Scientist: How does an antibody grip a surface where acidic side chains lie among hydrophobic patches and polar loops? That is the problem at this site on the HicB-like antitoxin domain-containing protein from the Terrabacteria group.

The target sequence is MKYAVVYERTPNNYCAYAPDLPGCISTGKTWDDVREMIQEAITFHLEDMAENGEPVLLPRMSVGDAMAYHVESLSQAGEDIPDLETTFGTVEVEVATATSTAAPA

The starting Fv is VH: EVQLVESGGGLVQPGGSLRLSCAASGFTFKRYAIHWVRQAPGKGLEWVASINSYDGSTSYADSVKGRFTISADTSKNTAYLQMNSLRAEDTAVYYCAREAGVVGSGSSTGSGMAYWGQGTLVTVSS VL: DIQMTQSPSSLSASVGDRVTITCRASQSVSLFLAWYQQKPGKAPKLLIYSANILQSGVPSRFSGSRSGTDFTLTISSLQPEDFATYYCQQGLYGYTFGQGTKVEIK

Structure prediction before any mutation:
């Protein structure tokens, strides 16, 4: 499964989030670090959902959808907030099939 | 059921030390960050310290750096706050809290504090 | 350190009113903002995390939004049990709570 990911450079670090997985966030000291950290965070997030008997949230957003989602979250920023350097991509993770309780989308 | 239970509060003189404990249950302890947050009588919330139980990394508020140490024993599902060189302004109810989201190596702990204990009172007075 | 400034410091409202509380960060905190409710003598309760994600078990009358460094907690129809103090908290650069907003029911 491929989840769209939004990456941002902040004044002190780099952060990332997956719009399809609410609360799935990560940080890193470099772009390469945060790419690795968000992959681990997505994996842990899905495992935690499965262990709690929750349906696995399947990826629904393309990279383009994630870009639109991110821009909309900033649409009210106006001139008061500098745009952070932002990159978009995907993270591929494997879903365990033996214990899945996920409902079809 | 997620539970967090603080202990170790009490009365101590200025310059003294206390060690608070946060016993956790109902979740995989190593997957979540643990926080200490305090509230002085009649005042707002103040974050004190955090530990990422997965990789052991810590962070502290400037007001407690060098005096307080957060730690965790994952085999006992317990976080600790060692408080040294206590001052009157450290008088507060101390809560432990668990991060909402799971953590990995180097992951942010900024997704919010989903579960809280009932708190333990620390009084620092002469 | 990042300062989190809440407004108003207190408000009074009637049951059924729409209530809005604002929290301003002194610099960008991205989406790393949470809202808490605290009733007298009790621990805080998480309402909203990641700016607009409703915590499990929190009534849908609560919502969060972001406009740049300004964050808003909205209670669409105030209930008697919503009498409390509300705090925002940023989590990108350490953790910083706002000073709180006391909501009193008329």
């Amino acid at each position: 499964m491929k989840y769209a990911v939004v990456y941002e450079r902040t004044p002190n670090n780099y952060c990332a989030y997956a719009p399809d997985l609410p609360g799935c966030i990560s940080t890193g000291k470099t772009w390469d670090d945060v790419r690795e950290m968000i992959q681990e965070a997505i994996t842990f997030h899905l495992e935690d959902m499965a262990e709690n008997g929750e349906p696995v949230l399947l990826p629904r957003m393309s990279v383009g959808d994630a870009m639109a989602y991110h821009v909309e979250s900033l649409s009210q920023a106006g001139e008061d907030i500098p745009d952070l350097e932002t990159t978009f991509g995907t993270v591929e993770v494997e879903v365990a099939t033996a214990t899945s309780t996920a409902a079809p989308a | 059921e997620v539970q967090l239970v603080e202990s170790g509060g009490g009365l101590v003189q200025p310059g003294g030390s206390l060690r608070l404990s946060c016993a956790a249950s109902g979740f995989t302890f190593k997957r979540y960050a643990i926080h200490w947050v305090r509230q002085a009588p009649g005042k707002g919330l103040e974050w004190v310290a955090s530990i990422n139980s997965y990789d052991g990394s810590t962070s502290y508020a400037d007001s407690v750096k060098g005096r307080f140490t957060i730690s965790a024993d994952t085999s006992k599902n317990t976080a600790y706050l060692q408080m040294n060189s206590l001052r009157a302004e450290d008088t507060a109810v101390y809560y432990c809290a668990r991060e909402a989201g799971v953590v990995g190596s180097g992951s942010s702990t900024g997704s919010g504090m989903a579960y809280w204990g009932q708190g333990t009172l620390v009084t620092v007075s002469s | 350190d990042i300062q989190m400034t809440q407004s108003p410091s207190s408000l009074s409202a009637s049951v059924g009113d729409r209530v809005t509380i604002t929290c301003r960060a002194s610099q960008s905190v991205s989406l790393f903002l949470a809202w808490y409710q605290q009733k007298p003598g009790k621990a805080p309760k998480l309402l909203i995390y990641s700016a607009n994600i409703l915590q499990s078990g929190v009534p849908s009358r609560f919502s969060g939004s972001r406009s740049g460094t300004d964050f808003t907690l909205t209670i669409s129809s105030l209930q008697p049990e919503d009498f409390a103090t509300y705090y925002c908290q940023q989590g990108l650069y350490g953790y910083t709570f706002g000073q709180g907003t006391k909501v009193e029911i008329k």

Colleague: All structures and binding effects here are model predictions, so experiments might disagree. Numbering runs sequentially along each chain, without an antibody scheme. Binder residues carry VH or VL; the others belong to the target.

Scientist: What does VH G101→P do in CDR-H3?

Colleague: It is predicted to improve binding and becomes the current lead. Glycine has no steady contact, whereas proline grazes target F44 and D48. The pose shifts: VL Q27 and the VL L92 backbone gain hydrogen bonds to target N12 and N13, respectively. VH R31 replaces VH Y54 and V102 against target F44, and VH V102 also leaves target H45. Replacing flexible glycine may steady the loop.

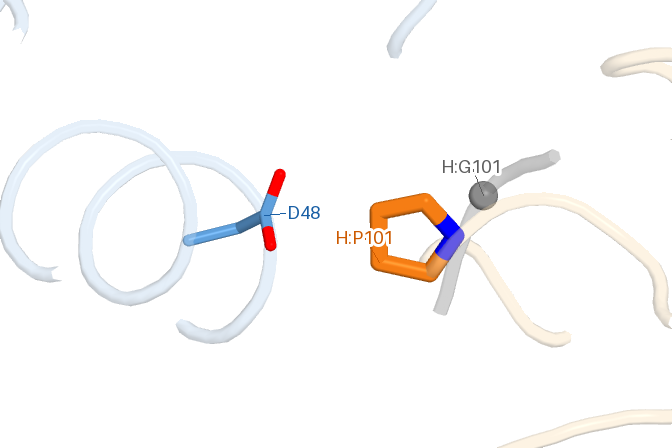
VH G101→P near target D48, with the old side chain gray, the new orange and target residues blue. These views use one predicted model apiece and draw its polar contacts as dashes; a bond that most other predictions lack is treated as absent in the text.

Scientist: What about VH G104→Y in CDR-H3, with VL Q27→H and S30→D in CDR-L1?

Colleague: That mutant scores far below the current lead and has no reliable pose. Originally, the glycine skims target T27 and M37, while the glutamine and serine hydrogen-bond to target N12 and E8. Aspartate might repel E8, though its effect is not isolated.

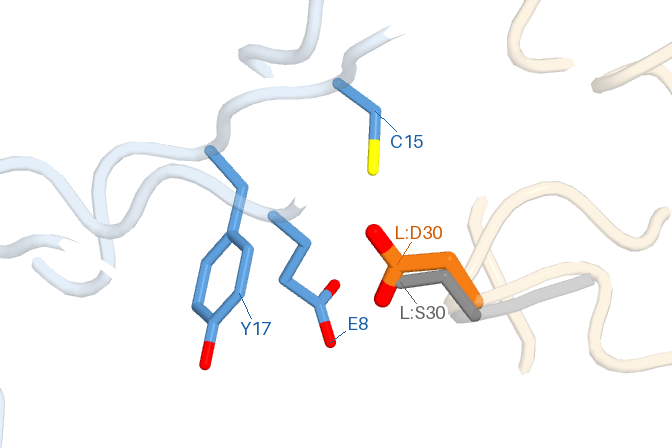
VL S30→D, overlaid on the earlier pose beside target E8, C15 and Y17.

Scientist: And VL Y49→A, in the framework?

Colleague: Predicted affinity is lower. Tyrosine rests against target G23, and with alanine the binder's placement becomes uncertain. A broad ring probably covers glycine's exposed backbone as a methyl group cannot.

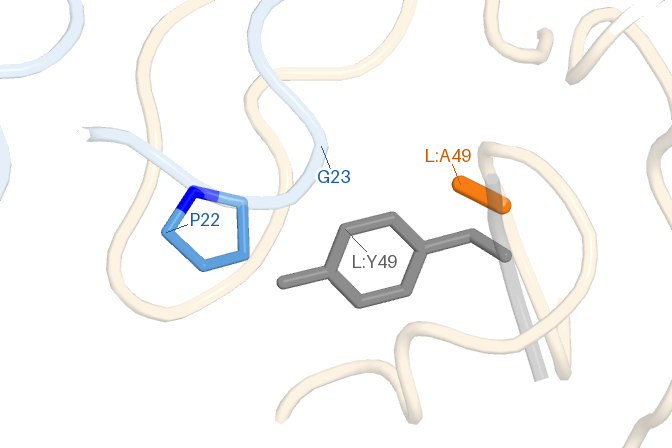
VL Y49→A beside target P22 and G23.

Scientist: How does VL L31→V fare in CDR-L1?

Colleague: It is predicted to be tolerated, with little change, and is not kept. Leucine packs against target Y17; the shorter valine only brushes Y17 and I25, suggesting that close packing here is dispensable.

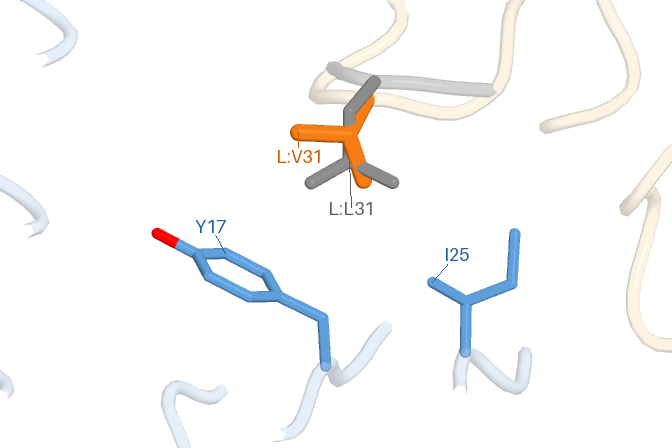
VL L31→V beside target Y17 and I25.

Scientist: Suppose VH S108→P in CDR-H3 joins VL S28→D in CDR-L1 and VL Y93→K in CDR-L3?

Colleague: The mutant greatly underperforms in silico. In the current lead, VH S108 grazes target T27, VL S28 meets target L84, and VL Y93 lies against target N12. Without a dependable new pose, this combination cannot distinguish backbone restriction from added charge.

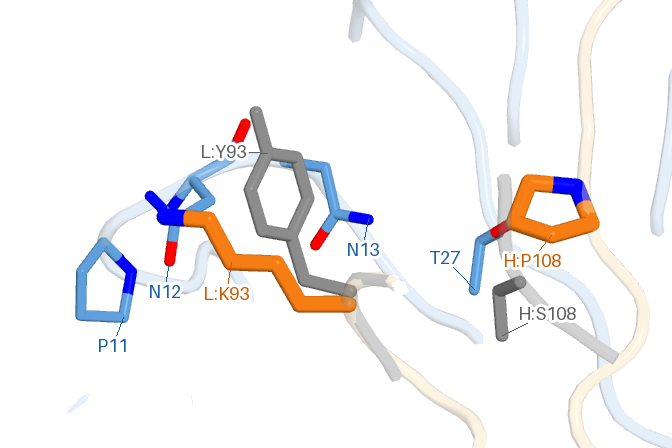
VL Y93→K and VH S108→P, overlaid on the earlier pose near target P11, N12, N13 and T27.

Scientist: What happens with VH Y32→F in CDR-H1, VL S50→E in CDR-L2 and VL L92→E in CDR-L3?

Colleague: Together they are predicted to be severely damaging, leaving the pose unresolved. Beforehand, the tyrosine lightly touches target D48, and the serine target G23 and I25. The leucine packs against target T10 and C15, its backbone bonding to N13. Extra glutamates may suit this acidic target poorly.

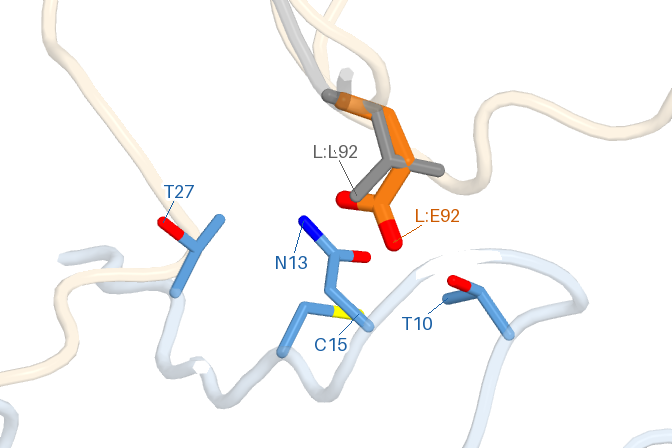
VL L92→E, overlaid on the earlier pose near target T10, N13, C15 and T27.

Scientist: And VH K30→W in CDR-H1, with VH V102→F and V103→Y in CDR-H3?

Colleague: Predicted affinity is far lower, with no trustworthy pose. VH K30 and V102 lack steady contacts in the current lead, and VH V103 just reaches target S26 and M37. The aromatics might crowd or reshape the loops, but the contacts do not settle it.

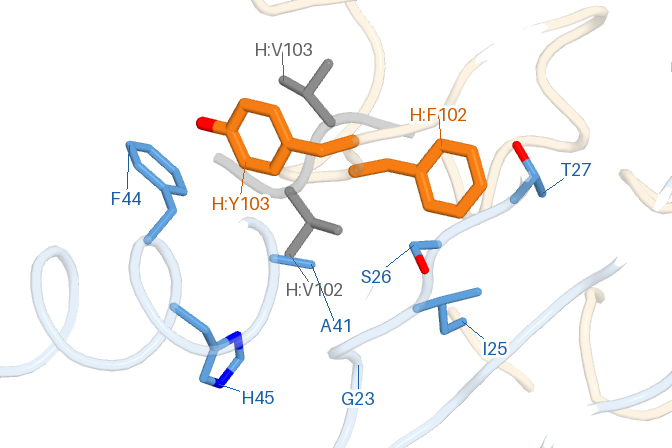
VH V103→Y and V102→F near target I25, S26, F44 and H45.

Scientist: What of VH R31→Y in CDR-H1, with VL L31→Y and L92→F?

Colleague: They are predicted to impair binding sharply, and no clear pose emerges. Tyrosine cannot reproduce the arginine's salt bridge to target E47. Rings may also fit poorly where the leucines meet target Y17, T10 and C15, so the cause is ambiguous.

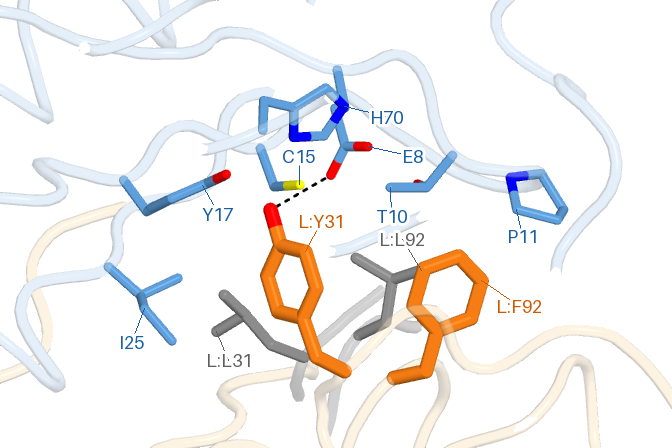
VL L92→F and L31→Y near target T10, C15, Y17 and I25.

Scientist: What does VL Y93→K do alone?

Colleague: It scores far below the current lead and cannot be placed reliably, so it could account for the earlier combination containing it. Packing against target N12 seems to favor an uncharged side chain over flexible, charged lysine.

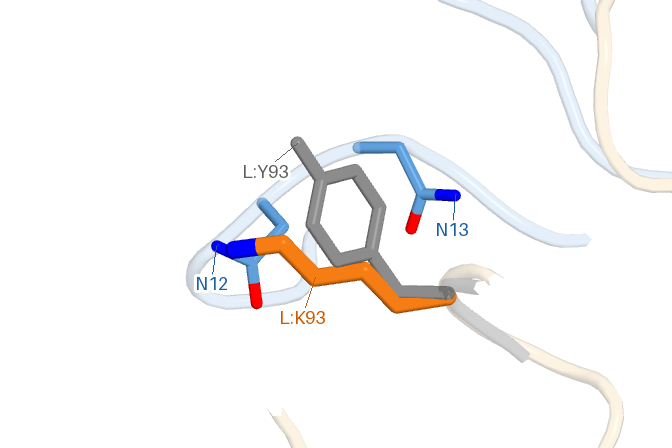
VL Y93→K, overlaid on the earlier pose beside target N12 and N13.

Scientist: How about VH S108→D with VL L92→N and Y93→I?

Colleague: This mutant outperforms the current lead in silico, and all three substitutions carry forward. Asparagine trades leucine's packing for hydrogen bonds to target N12 and N13, keeping the backbone bond; its amide plausibly complements theirs. Isoleucine preserves the packing against N12, while aspartate loses serine's light touch on target T27. Elsewhere, VH T109 meets target T27, VL S30 meets target C15, and VL R66 gains a salt bridge to target E8. No single substitution can be credited.

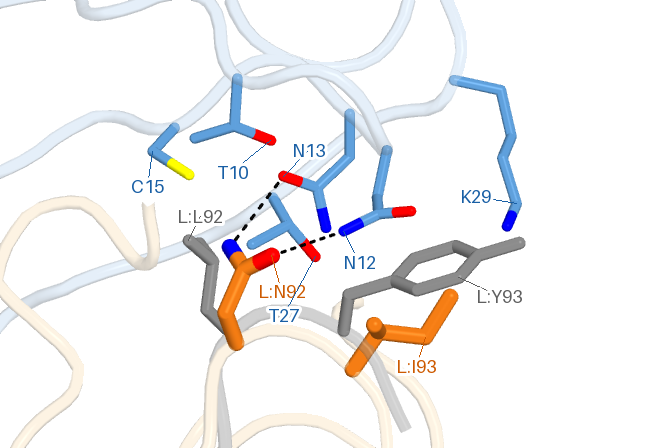
VL L92→N and Y93→I near target T10, N12, N13 and C15.

Scientist: And VH R31→L, VH S111→F in CDR-H3, and VL Q27→S?

Colleague: The set is predicted to be highly damaging, and its pose is uncertain. It removes the arginine that pairs with target E47 and E51, enlarges the serine against target I25, and shortens the hydrogen-bond partner of target N12. Any of these could contribute.

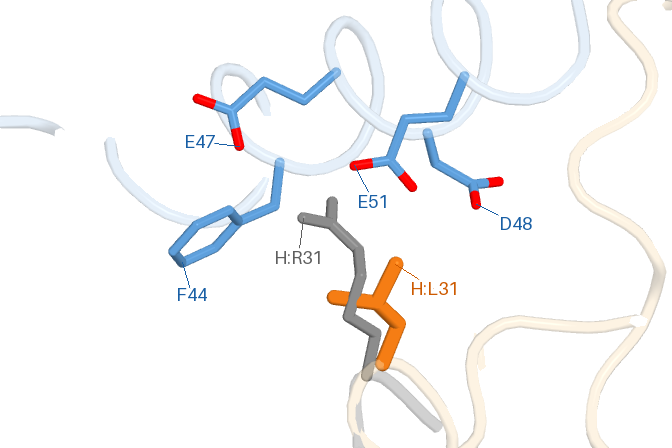
VH R31→L, overlaid on the earlier pose near target F44, E47, D48 and E51.

Scientist: What follows from VL F32→Y in CDR-L1?

Colleague: Predicted affinity is much lower. Phenylalanine nestles against target C15, I25 and T27, whereas tyrosine yields no dependable pose. This largely nonpolar patch may lack room or a partner for the hydroxyl.

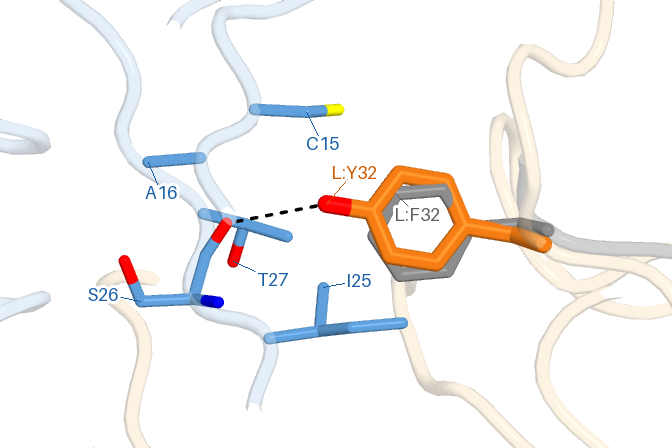
VL F32→Y beside target C15, I25 and T27.

Scientist: What about VH V103→S with VL Q27→H and L31→I?

Colleague: The mutant underperforms badly in silico, with its placement unresolved. In the current lead, the valine packs against target E40, A41 and F44, the glutamine bonds to target N12, and the leucine covers target Y17 and I25. Lost hydrophobic packing or altered hydrogen bonding could be responsible.

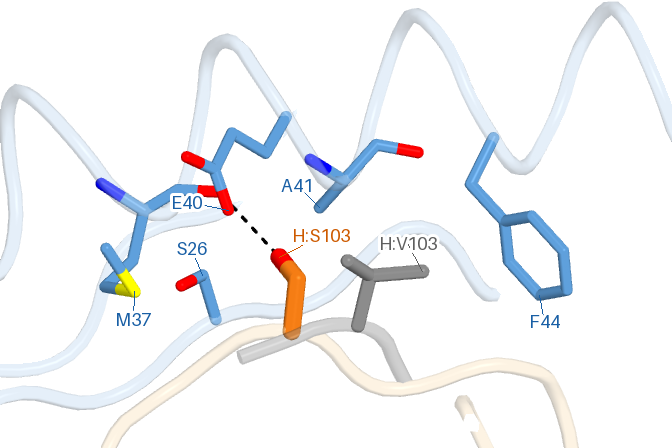
VH V103→S near target M37, E40, A41 and F44.

Scientist: And VH P101→H?

Colleague: It is predicted to be advantageous, giving a new current lead. Proline by now has no steady contact, but histidine packs against target G23 and H45, its ring apparently spanning a gap. VH V102 gains packing against target F44 and D48, and VH S105 a backbone hydrogen bond to target E40. Meanwhile, VH V103 leaves target E40 and VL L31 leaves target I25.

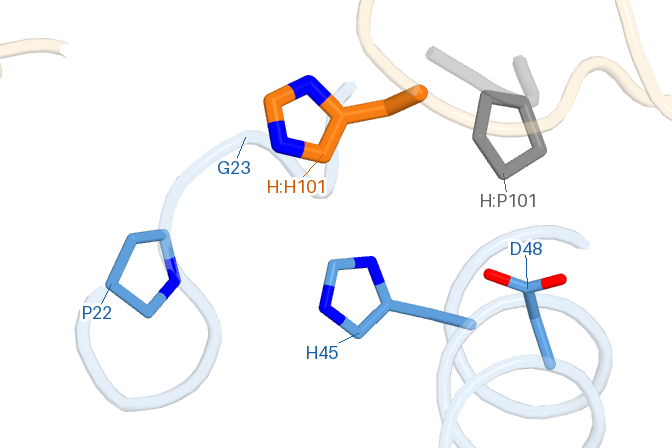
VH P101→H near target P22, G23, H45 and D48.

Scientist: How does VH D55→S fare in CDR-H2?

Colleague: It scores about level and is not adopted. Neither side chain steadily contacts the target, which may explain the indifference, although VH Y32 gains packing against target D48.

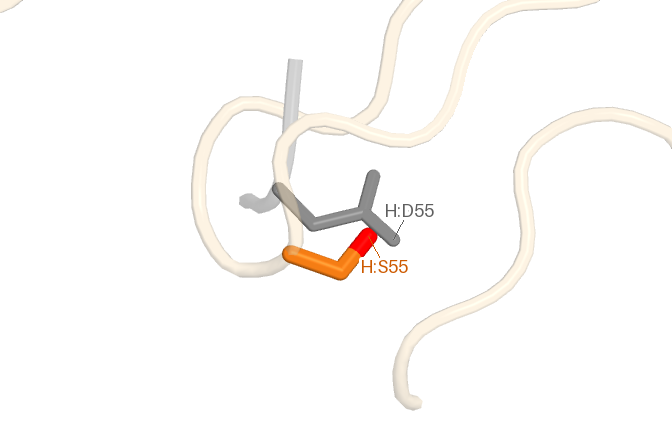
VH D55→S, with no target residue close enough to draw.

Scientist: What does VL S30→Y do?

Colleague: It is predicted to impair binding greatly. Tyrosine keeps serine's hydrogen bond to target E8 and contact with C15, adding packing against E8 and T10. Other packing appears too, but VL S28 leaves target T10 and L84, and VH S105 loses a hydrogen bond to target E40. Bulk may displace its neighbors, though these mixed changes do not fully explain the drop.

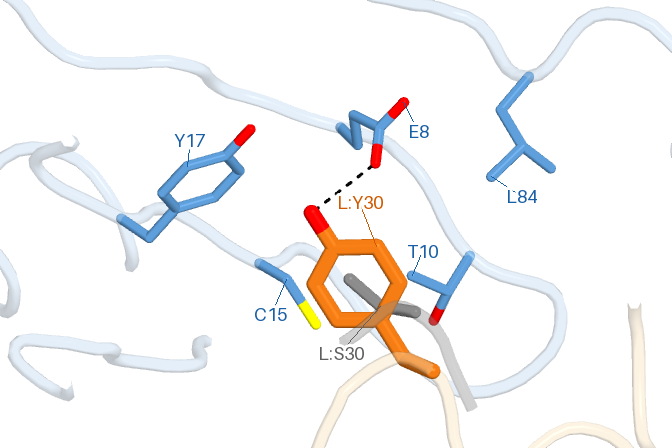
VL S30→Y near target E8, T10, C15 and L84.

Scientist: And VL S50→G?

Colleague: That scores below the current lead. Serine's faint contacts with target G23 and I25 disappear. Glycine might also loosen CDR-L2.

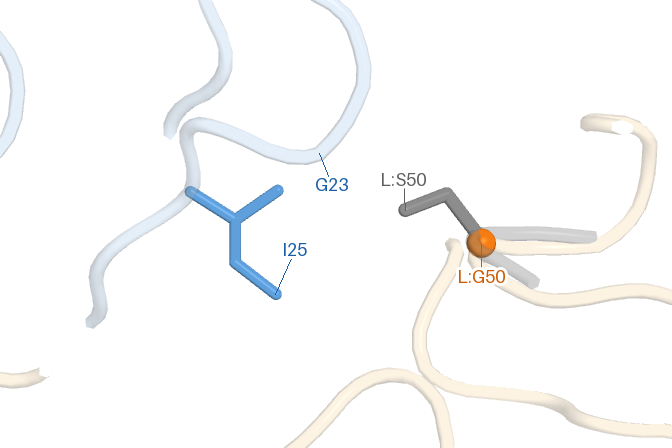
VL S50→G beside target G23 and I25.

Scientist: What about VL S30→R?

Colleague: Predicted affinity is far lower. Arginine forms a salt bridge with target E8, but serine's packing against target C15 is lost and the pose changes. As with tyrosine, the side chain may be too large despite its compatible chemistry.

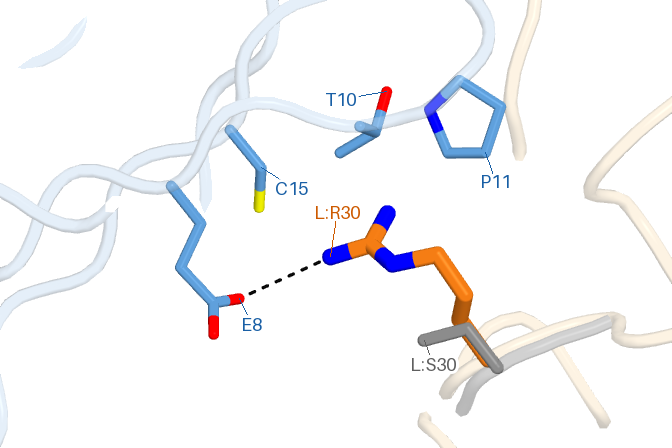
VL S30→R in the new pose, near target E8, T10, P11 and C15.

Scientist: Which design is best overall?

Colleague: The one carrying VH G101→H and S108→D with VL L92→N and Y93→I. It scores far above the start, with a confidently predicted interface.

Its sequence is VH: EVQLVESGGGLVQPGGSLRLSCAASGFTFKRYAIHWVRQAPGKGLEWVASINSYDGSTSYADSVKGRFTISADTSKNTAYLQMNSLRAEDTAVYYCAREAHVVGSGSDTGSGMAYWGQGTLVTVSS VL: DIQMTQSPSSLSASVGDRVTITCRASQSVSLFLAWYQQKPGKAPKLLIYSANILQSGVPSRFSGSRSGTDFTLTISSLQPEDFATYYCQQGNIGYTFGQGTKVEIK

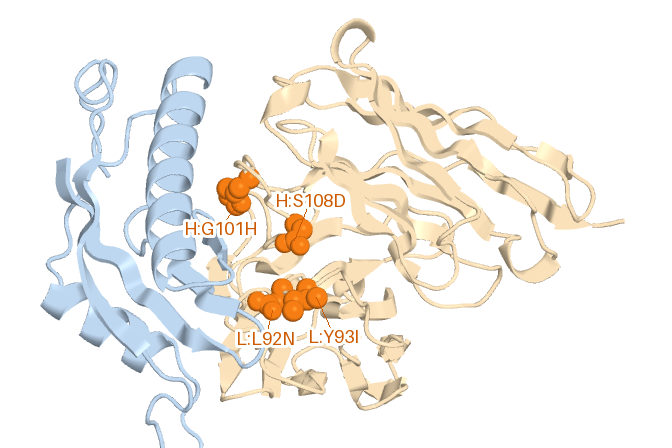
The final complex, with the target pale blue, the binder pale orange and side chains changed from the start as orange spheres.

Scientist: So what does this target want from a binder?

Colleague: The predictions favor snug packing flanked by matched polar groups. That means phenylalanine at VL 32 against target C15, I25 and T27, tyrosine at VL 49 over target G23, and histidine at VH 101 against target G23 and H45, with VH V102 on target F44. Small, polar serine suits VL 30 beside target E8, and VL 50 prefers serine to glycine.

The modelled interface also pairs VH R31 with target E47 and E51, and VL R66 with target E8, though neither arginine is tested alone. At target N12 and N13, an amide at VL 92 and a hydrophobic side chain at VL 93 are favored as part of a combination.

The predictions argue against bulk at VL 30, a hydroxyl on the VL 32 ring, truncation at VL 49 and lysine at VL 93. An added contact or salt bridge appears to be of little use when it disturbs the surrounding fit.